# Nanobody mutations against an Enterobacterales DUF3828 domain-containing protein

Target, the DUF3828 domain-containing protein: MRRLFLIAMIFTPLAHAEITAQQQAVKFYNWYIQQAADLKNPLASPNLSRYVESNTYSSLMKAYKADEIDVDYFTKVQNFDDKDWLQHISADKVITDPVCTNVYMTFGQADKKHVSTCFVKEKGEWKIRSVTDIQ

Starting nanobody (both chains numbered sequentially): QVQLQESGGGLVQPGGSLRLSCAASGSIGRILIMGWYRQAPGKQREQVATIFSGGSTNYADSVKGRFTISRDNAKNTVYLQMNSLKPEDTAVYYCNAFGVIRSGEFENSWGQGTQVTVSS

The two are predicted to dock like this:
């Protein structure tokens, strides 16, 4: 087991070192929603740029600085139950089209929210290009 | 660090069933995703089934209706019930756990794999 564990870490295909779009989506939303639960503004965090495609990030920061954001860009709601959502983040589908790898996200248990988060590879990492409200 | 221990693989005839188990142990803050991936010789690793911390599941189209993922949170164990097995299900099956460690860092842990062979 120990020798096989080490060999598996060394000899696993490149895909083992790279997280999937689904994993990145859950990672991002867990961090994003946790910021709200901690009474922090994720739009003010330098860590946001690690998750968001550079053109989208620049446009979002411009809108943020101009106080032009009415609905949360990533969740497409004005308010959410952060405790319920943190316990219920899931990805239903991953659908690849010519532009994006789309991860269909669901938040919450009783009152579910759905979005589609478009991921692209930027410098080998999955980054958010856009978010589409589904319901 | 999280350790994953897989069991339940083996040789089975077409149409048969197997149940895989994966027990997670060690130090992990919160497991967000557990699941099963598989890799046949000469092919890329593919997702088979995943279960999220809230209980929602996701399946590859090729196994939907035949495989069921479930979780026992008290034991930190995930199961894959594989029914109506076909020769094309032959692969090494890997357990994966993706979770948050303290301070917002993430750990992506893999088991060593268990062989499933479906052959006459």
């Amino acid at each position: 087991m120990r020798r096989l564990f080490l060999i598996a870490m060394i000899f696993t295909p490149l895909a083992h070192a790279e997280i999937t779009a689904q994993q990145q989506a859950v990672k991002f939303y867990n961090w994003y929603i946790q910021q709200a639960a901690d009474l922090k503004n994720p739009l003010a965090s330098p860590n946001l740029s690690r998750y968001v495609e550079s053109n989208t990030y620049s446009s979002l920061m411009k809108a943020y600085k101009a106080d032009e954001i009415d609905v949360d860009y990533f969740t497409k709601v004005q308010n959410f139950d952060d405790k319920d959502w943190l316990q219920h983040i899931s990805a239903d589908k991953v659908i690849t089209d010519p532009v994006c790898t789309n991860v269909y996200m669901t938040f919450g248990q009783a009152d579910k929210k759905h979005v589609s988060t478009c991921f692209v590879k930027e410098k080998g990492e999955w980054k958010i290009r856009s978010v589409t409200d589904i319901q | 660090q999280v350790q994953l221990q897989e069991s339940g693989g083996g040789l089975v005839q077409p149409g048969g069933s197997l149940r895989l188990s994966c027990a997670a142990s060690g130090s992990i803050g919160r497991i967000l995703i557990m699941g099963w991936y598989r890799q046949a010789p000469g092919k890329q690793r593919e997702q088979v089934a995943t279960i999220f911390s809230g209980g929602s599941t996701n399946y590859a189209d090729s196994v939907k209706g035949r495989f069921t993922i479930s979780r026992d949170n008290a034991k930190n164990t995930v199961y894959l019930q594989m029914n109506s097995l076909k020769p094309e299900d032959t692969a090494v099956y890997y357990c994966n756990a993706f979770g948050v460690i303290r301070s917002g860092e993430f750990e992506n842990s893999w088991g060593q794999g268990t062989q499933v062979t479906v052959s006459s």

All structures and binding outcomes described here were predicted by computation, and none was measured.

## L32N + F98L + F106V

Relative to the starting nanobody, the first baseline, L32N + F98L + F106V gave a large predicted loss. In the baseline, CDR1 residue L32 lay against target V26 and N30, while in CDR3, F98 covered target Q23 and K27 and F106 also met K27. The candidate could not be placed reliably. Reducing so much nonpolar surface along one target helix may have been responsible, although no single mutation could be blamed.

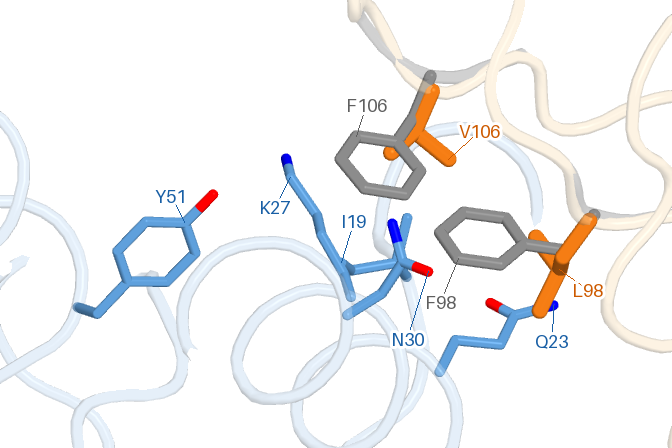
F98L and F106V (old side chains gray, new orange) are laid onto the baseline pose near target Q23, K27 and N30 (blue). Only one of the repeated predictions is pictured each time, with dashes for its possible hydrogen bonds; the text counts only contacts that most of the models share.

## I33L + F52W

Predicted affinity decreased sharply with I33L + F52W. The binder's I33 (CDR1) had rested on target Q23 and V26, and its F52 (CDR2) had spanned helix residues Q22 and V26 and strand residues S90 and A91. Both mutations kept hydrophobic character, yet no dependable pose emerged, suggesting that shape mattered here.

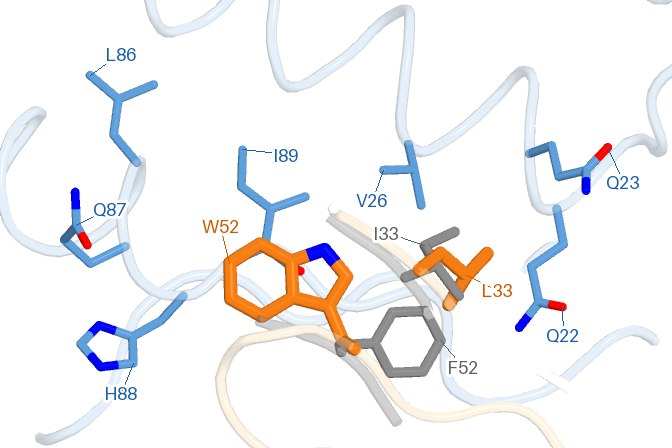
I33L and F52W are shown with target Q22, Q23, V26 and I89.

## F52W

F52W alone was predicted to diminish binding greatly. The tryptophan retained target V26, S90 and A91 but lost Q22, and the nanobody shifted. Binder I33 and T50 picked up Q22 and Y37 reached target T20, but CDR1 lost its contacts with target N30 and I33 left V26. The larger ring probably fitted poorly between helix and strand. This mutation could by itself account for the preceding result, leaving the effect of I33L unknown.

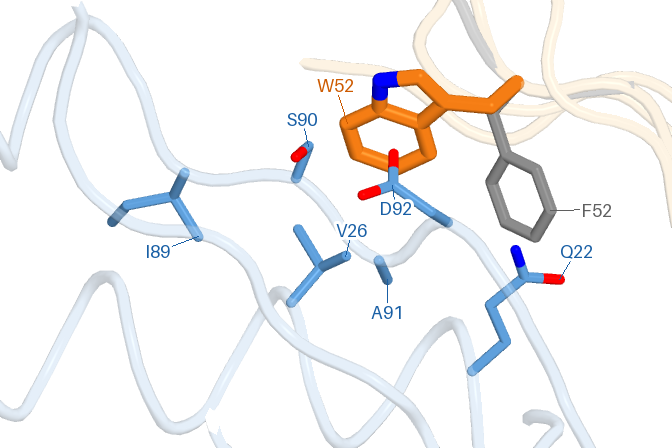
F52W is shown with target Q22, V26, S90 and A91, with the old binder laid onto the new pose.

## L32F + F98W + F106Y

The combination L32F + F98W + F106Y produced a predicted loss. All three aromatics kept their predecessors' target partners. W98 also reached target I19 and hydrogen-bonded to the Q23 backbone, while Y106 made a hydrogen bond to target N30 and binder R30 lost its own bond to that residue. Extra contacts did not make a better design, and they did not readily explain the decline.

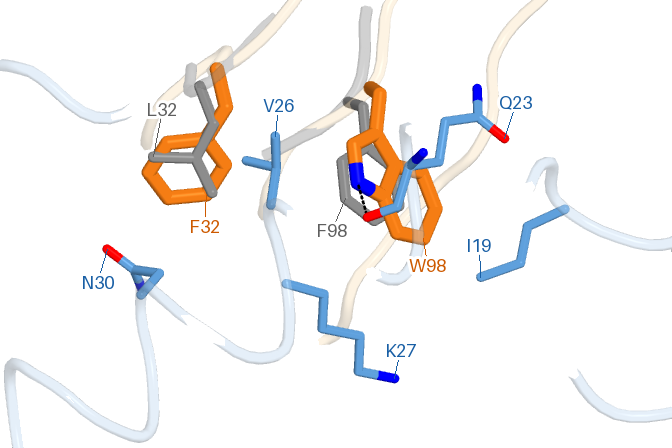
L32F and F98W are shown with target I19, Q23, V26, K27 and N30.

## R30K + L32K + N108L

For R30K + L32K + N108L, the predicted loss was large. Neither CDR1 lysine held a stable contact, so the R30 hydrogen bond to target N30 and the L32 packing on V26 and N30 disappeared. Position 108 in CDR3 only grazed the target before and after. The pose moved, bringing binder Y37 onto T20 but pulling F52 off V26 and F98 off K27. A charged lysine was plausibly a poor partner for the nonpolar V26, though it was not tested alone.

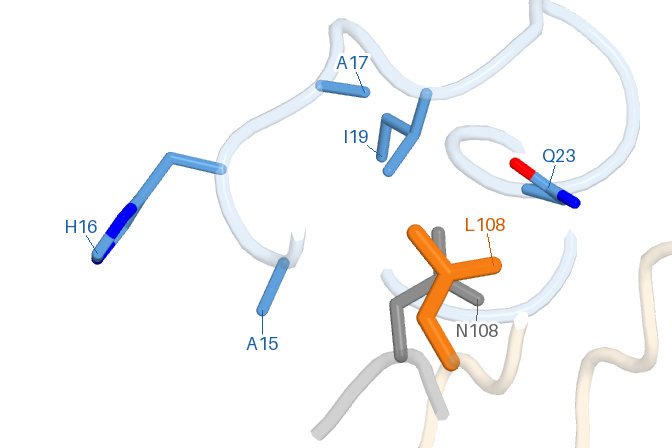
N108L is shown with target H16, A17, I19 and Q23.

## I33A + F52R + N96D

I33A + F52R + N96D was predicted to diminish binding severely, and no credible complex was obtained. Alanine trimmed the side chain covering target Q23 and V26, and arginine put a charge where F52 had packed between helix and strand. In CDR3, aspartate replaced the amide that hydrogen-bonded to Q23, removing a donor and adding another charge. Any of these could have contributed.

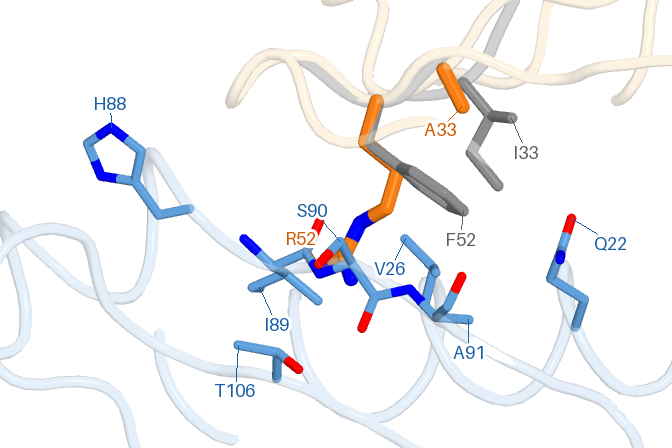
I33A and F52R are laid onto the baseline pose near target Q22, V26, S90 and A91.

## F52P + I101L

Predicted affinity increased with F52P + I101L, and this candidate became the baseline. Of the phenylalanine's partners, P52 kept only target A91. The nanobody resettled: I33 packed against target Q22, T50 hydrogen-bonded to it and S56 met D92, while L32 left N30.

Position 101 in CDR3 had no persistent contact in either form, making the compact proline the likelier cause, perhaps by letting CDR2 sit closer to the strand. The mutations were not separated, however, and the same Q22 contacts had appeared with F52W, so those alone could not explain the gain.

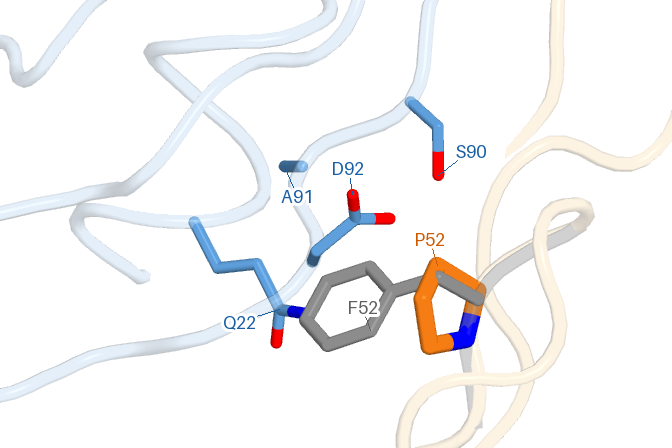
F52P is shown with target Q22, S90, A91 and D92, with the old binder laid onto the new pose.

## L32R + P52Y

A large predicted loss followed L32R + P52Y, which had no trustworthy pose. Arginine brought a charge to the position touching target V26, and tyrosine returned a bulky ring to the site against A91. Both resembled mutations in earlier losing candidates, but their shares could not be separated.

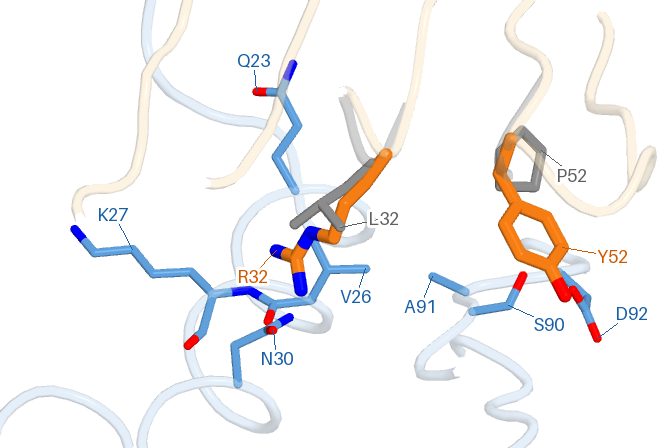
L32R and P52Y are laid onto the baseline pose near target V26, N30, S90 and A91.

## F98P

With F98P alone, predicted affinity decreased steeply and the binding mode became uncertain. The baseline's F98 lay across target Q23, V26 and K27. Proline could not offer that broad surface, and its constrained backbone may also have distorted the base of CDR3.

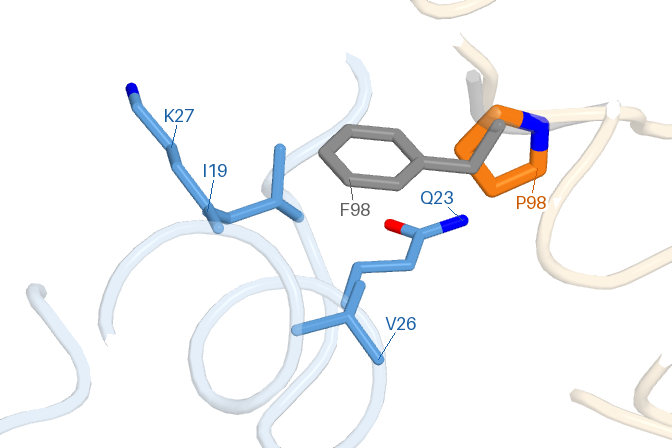
F98P is laid onto the baseline pose near target I19, Q23, V26 and K27.

## I33L + G54Q + F98G

I33L + G54Q + F98G led to a large predicted loss, with no convincing placement on the target. Glycine removed the ring covering target Q23, V26 and K27, and leucine reshaped the side chain against Q22, Q23 and V26. Glutamine added bulk in CDR2 where G54 had just brushed S90. Losing F98 was a plausible cause, given F98P, but was not isolated here.

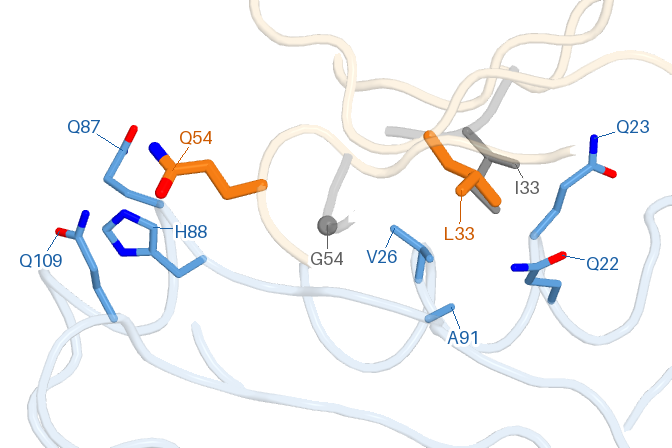
I33L and G54Q are shown with target Q22, Q23, V26 and A91.

## G104R

G104R was predicted to boost binding and was carried into the baseline. The CDR3 glycine had made no lasting contact, whereas the arginine lay against target Q34 and formed a salt bridge with D38. Its long, positively charged side chain apparently extended the interface to polar residues farther along the target while leaving existing contacts intact.

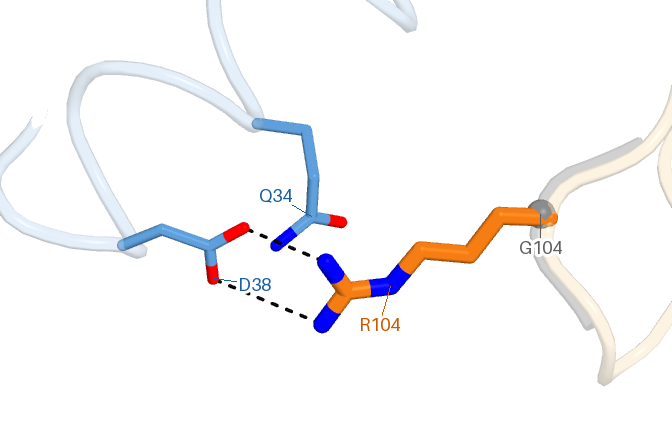
G104R is shown with target Q34 and D38.

## I33Q + F98W

Predicted affinity decreased greatly for I33Q + F98W, and no reliable pose was found. Binder I33 and F98 had shared target Q23 and V26, with I33 also on Q22 and F98 on K27. A polar amide beside an enlarged ring may have disrupted this tight packing. W98 had been accommodated in an earlier candidate, though at a predicted loss and on a different baseline.

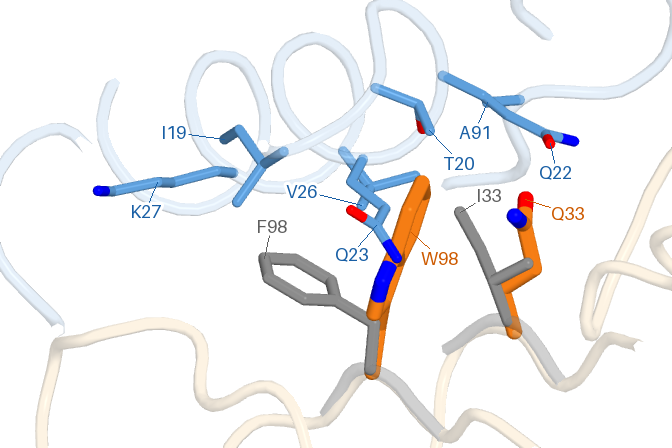
I33Q and F98W are laid onto the baseline pose near target Q22, Q23, V26 and K27.

## R30W + P52L

R30W + P52L incurred a large predicted loss and left the complex poorly defined. In this baseline, binder R30 hydrogen-bonded to the backbone of target L86 and P52 rested on A91. Tryptophan removed the flexible, charged donor, while leucine added bulk and released the proline's backbone constraint. The result fitted a preference for a compact residue at 52 without proving it.

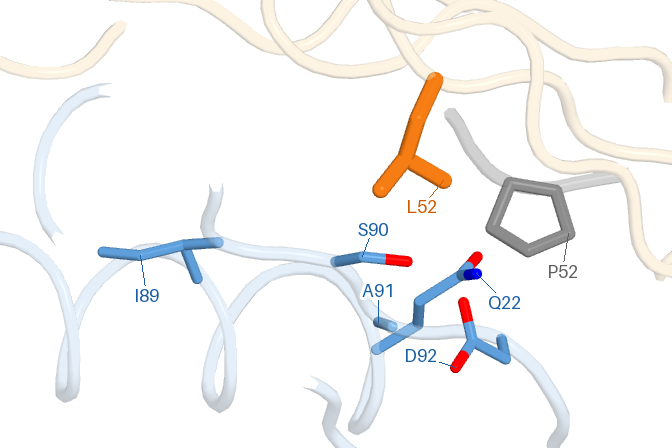
P52L is shown with target Q22, S90, A91 and D92.

## R30I + S53I

R30I + S53I yielded a predicted gain and formed the next baseline. I30 exchanged the hydrogen bond to the target L86 backbone for packing on Q87. In CDR2, I53 settled on target S90, where serine had only skimmed I89 and S90. Elsewhere, binder S56 gained a hydrogen bond to the D92 backbone and F98 reached I19, while N58 left K93. Moderate nonpolar side chains seemed to suit this edge of the site, with the credit belonging to the pair.

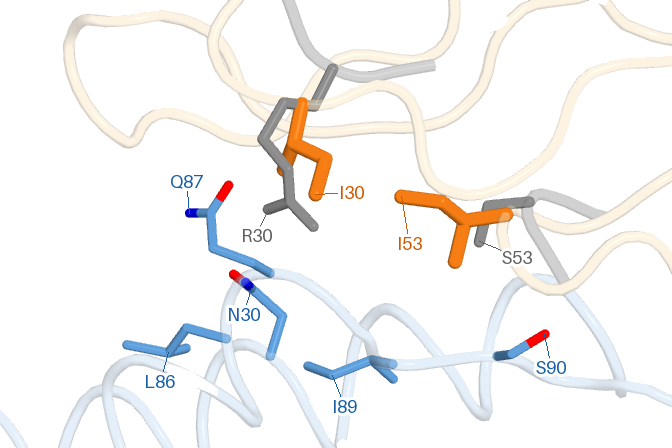
R30I and S53I are shown with target L86, Q87, I89 and S90.

## L32N

L32N left predicted affinity essentially unchanged and was not adopted. The asparagine kept the leucine's contact with target V26 and added a hydrogen bond to the I89 backbone. Binder N58 gained packing on K93 and V94, but S56 lost its bond to the D92 backbone. These changes may have offset each other, as may the cost of stripping water from the new amide.

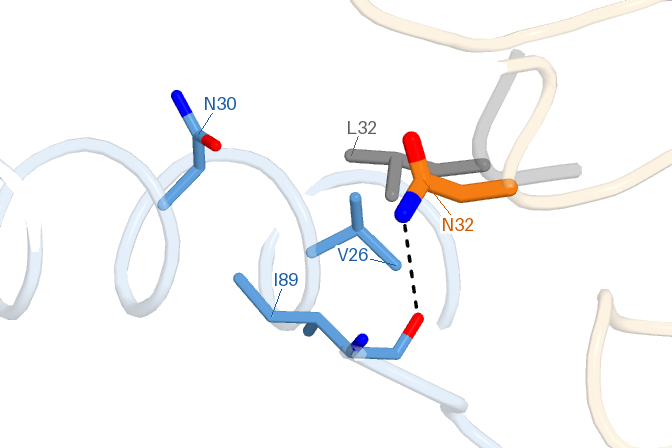
L32N is shown with target V26, N30 and I89.

## I30R + G54D + F106P

I30R + G54D + F106P was predicted to diminish binding substantially. The restored arginine traded packing on target Q87 for hydrogen bonds to N30 and the L86 backbone, P106 kept the phenylalanine's contacts with K27 and N30, and binder N108 bonded to Q23. However, D54 lost the hydrogen bond that the glycine backbone had made to target S90, I53 also left S90, and S56 lost its bond to D92. Loosening of CDR2 from the strand probably outweighed the new bonds, although G54D was not tested separately.

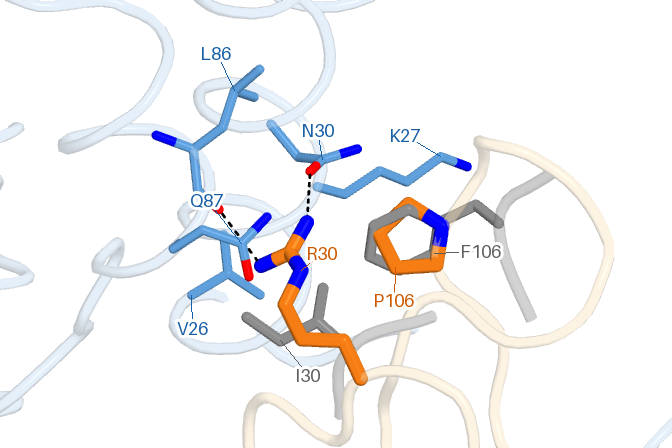
I30R and F106P are shown with target K27, N30, L86 and Q87.

## L32N + I53L + F106V

Predicted affinity increased with L32N + I53L + F106V, which replaced the baseline. N32 again touched target V26 and bonded to the I89 backbone. L53 lay on target H88 instead of S90, and V106 kept K27 but gave up N30. Binder V100 then packed on N30 and R104 hydrogen-bonded to it, while N58 reached V94. The R104 salt bridge to D38 was lost, as were the S56 bond to D92 and the F98 contact with I19.

The smaller valine may have made room for its CDR3 neighbors. Since L32N alone had been neutral, the gain probably required one or both of the other mutations.

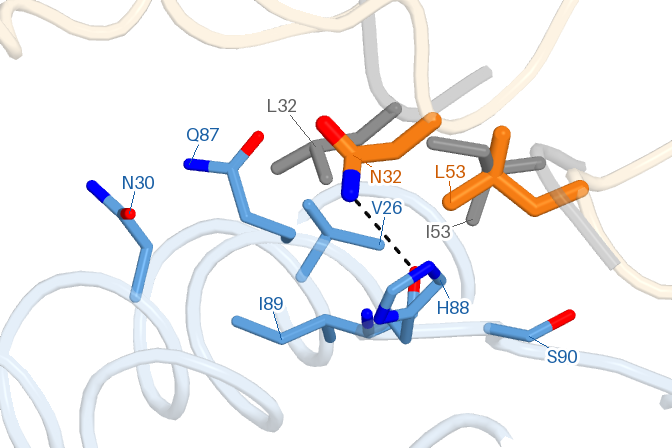
L32N and I53L are shown with target V26, H88, I89 and S90.

## The final design and the target's preferences

The last candidate was the best overall, with a confidently modelled interface and a large predicted gain over the start. It carried R30I + L32N + F52P + S53L + I101L + G104R + F106V.

Final nanobody: QVQLQESGGGLVQPGGSLRLSCAASGSIGIINIMGWYRQAPGKQREQVATIPLGGSTNYADSVKGRFTISRDNAKNTVYLQMNSLKPEDTAVYYCNAFGVLRSREVENSWGQGTQVTVSS

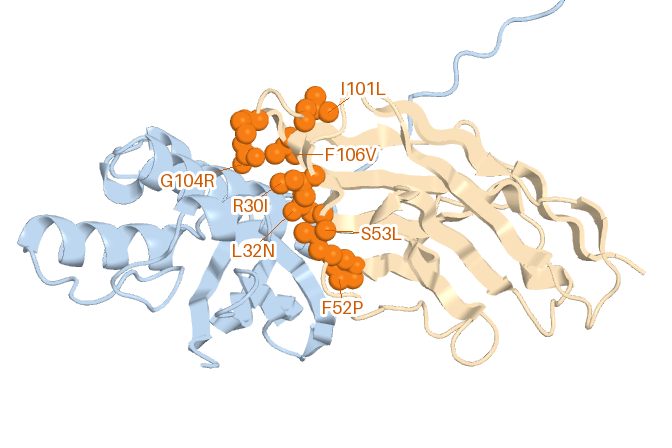
The whole final complex is shown with the target in pale blue, the binder in pale orange and side chains that differ from the start as orange spheres.

On the target helix, the predictions favored binder I33 and F98 packed over Q22, Q23, V26 and K27, with T50 and N96 hydrogen-bonding to Q22 and Q23. Every candidate that replaced I33 or F98 lost predicted affinity, although only F98P was tested alone. Farther along, they favored the long, polar R104, which ended up bonded to target N30 and Q34. Its salt bridge appeared dispensable, and valine sufficed at binder position 106 against K27.

Along the target strand from S90 to V94, the predictions favored a compact P52 against A91, with G54, T57 and N58 making hydrogen bonds that involved backbone atoms. Medium-sized aliphatic residues at binder positions 30 and 53 suited target Q87 and H88, and position 32 accepted leucine or asparagine beside V26.

The predictions argued against tryptophan at binder position 52 and proline at 98. Less directly, because these came in combinations, they disfavored other large replacements at 52, positive charge at 32 and side chains added at 54. Overall, they favored close fit to both helix and strand over extra bulk or additional hydrogen bonds.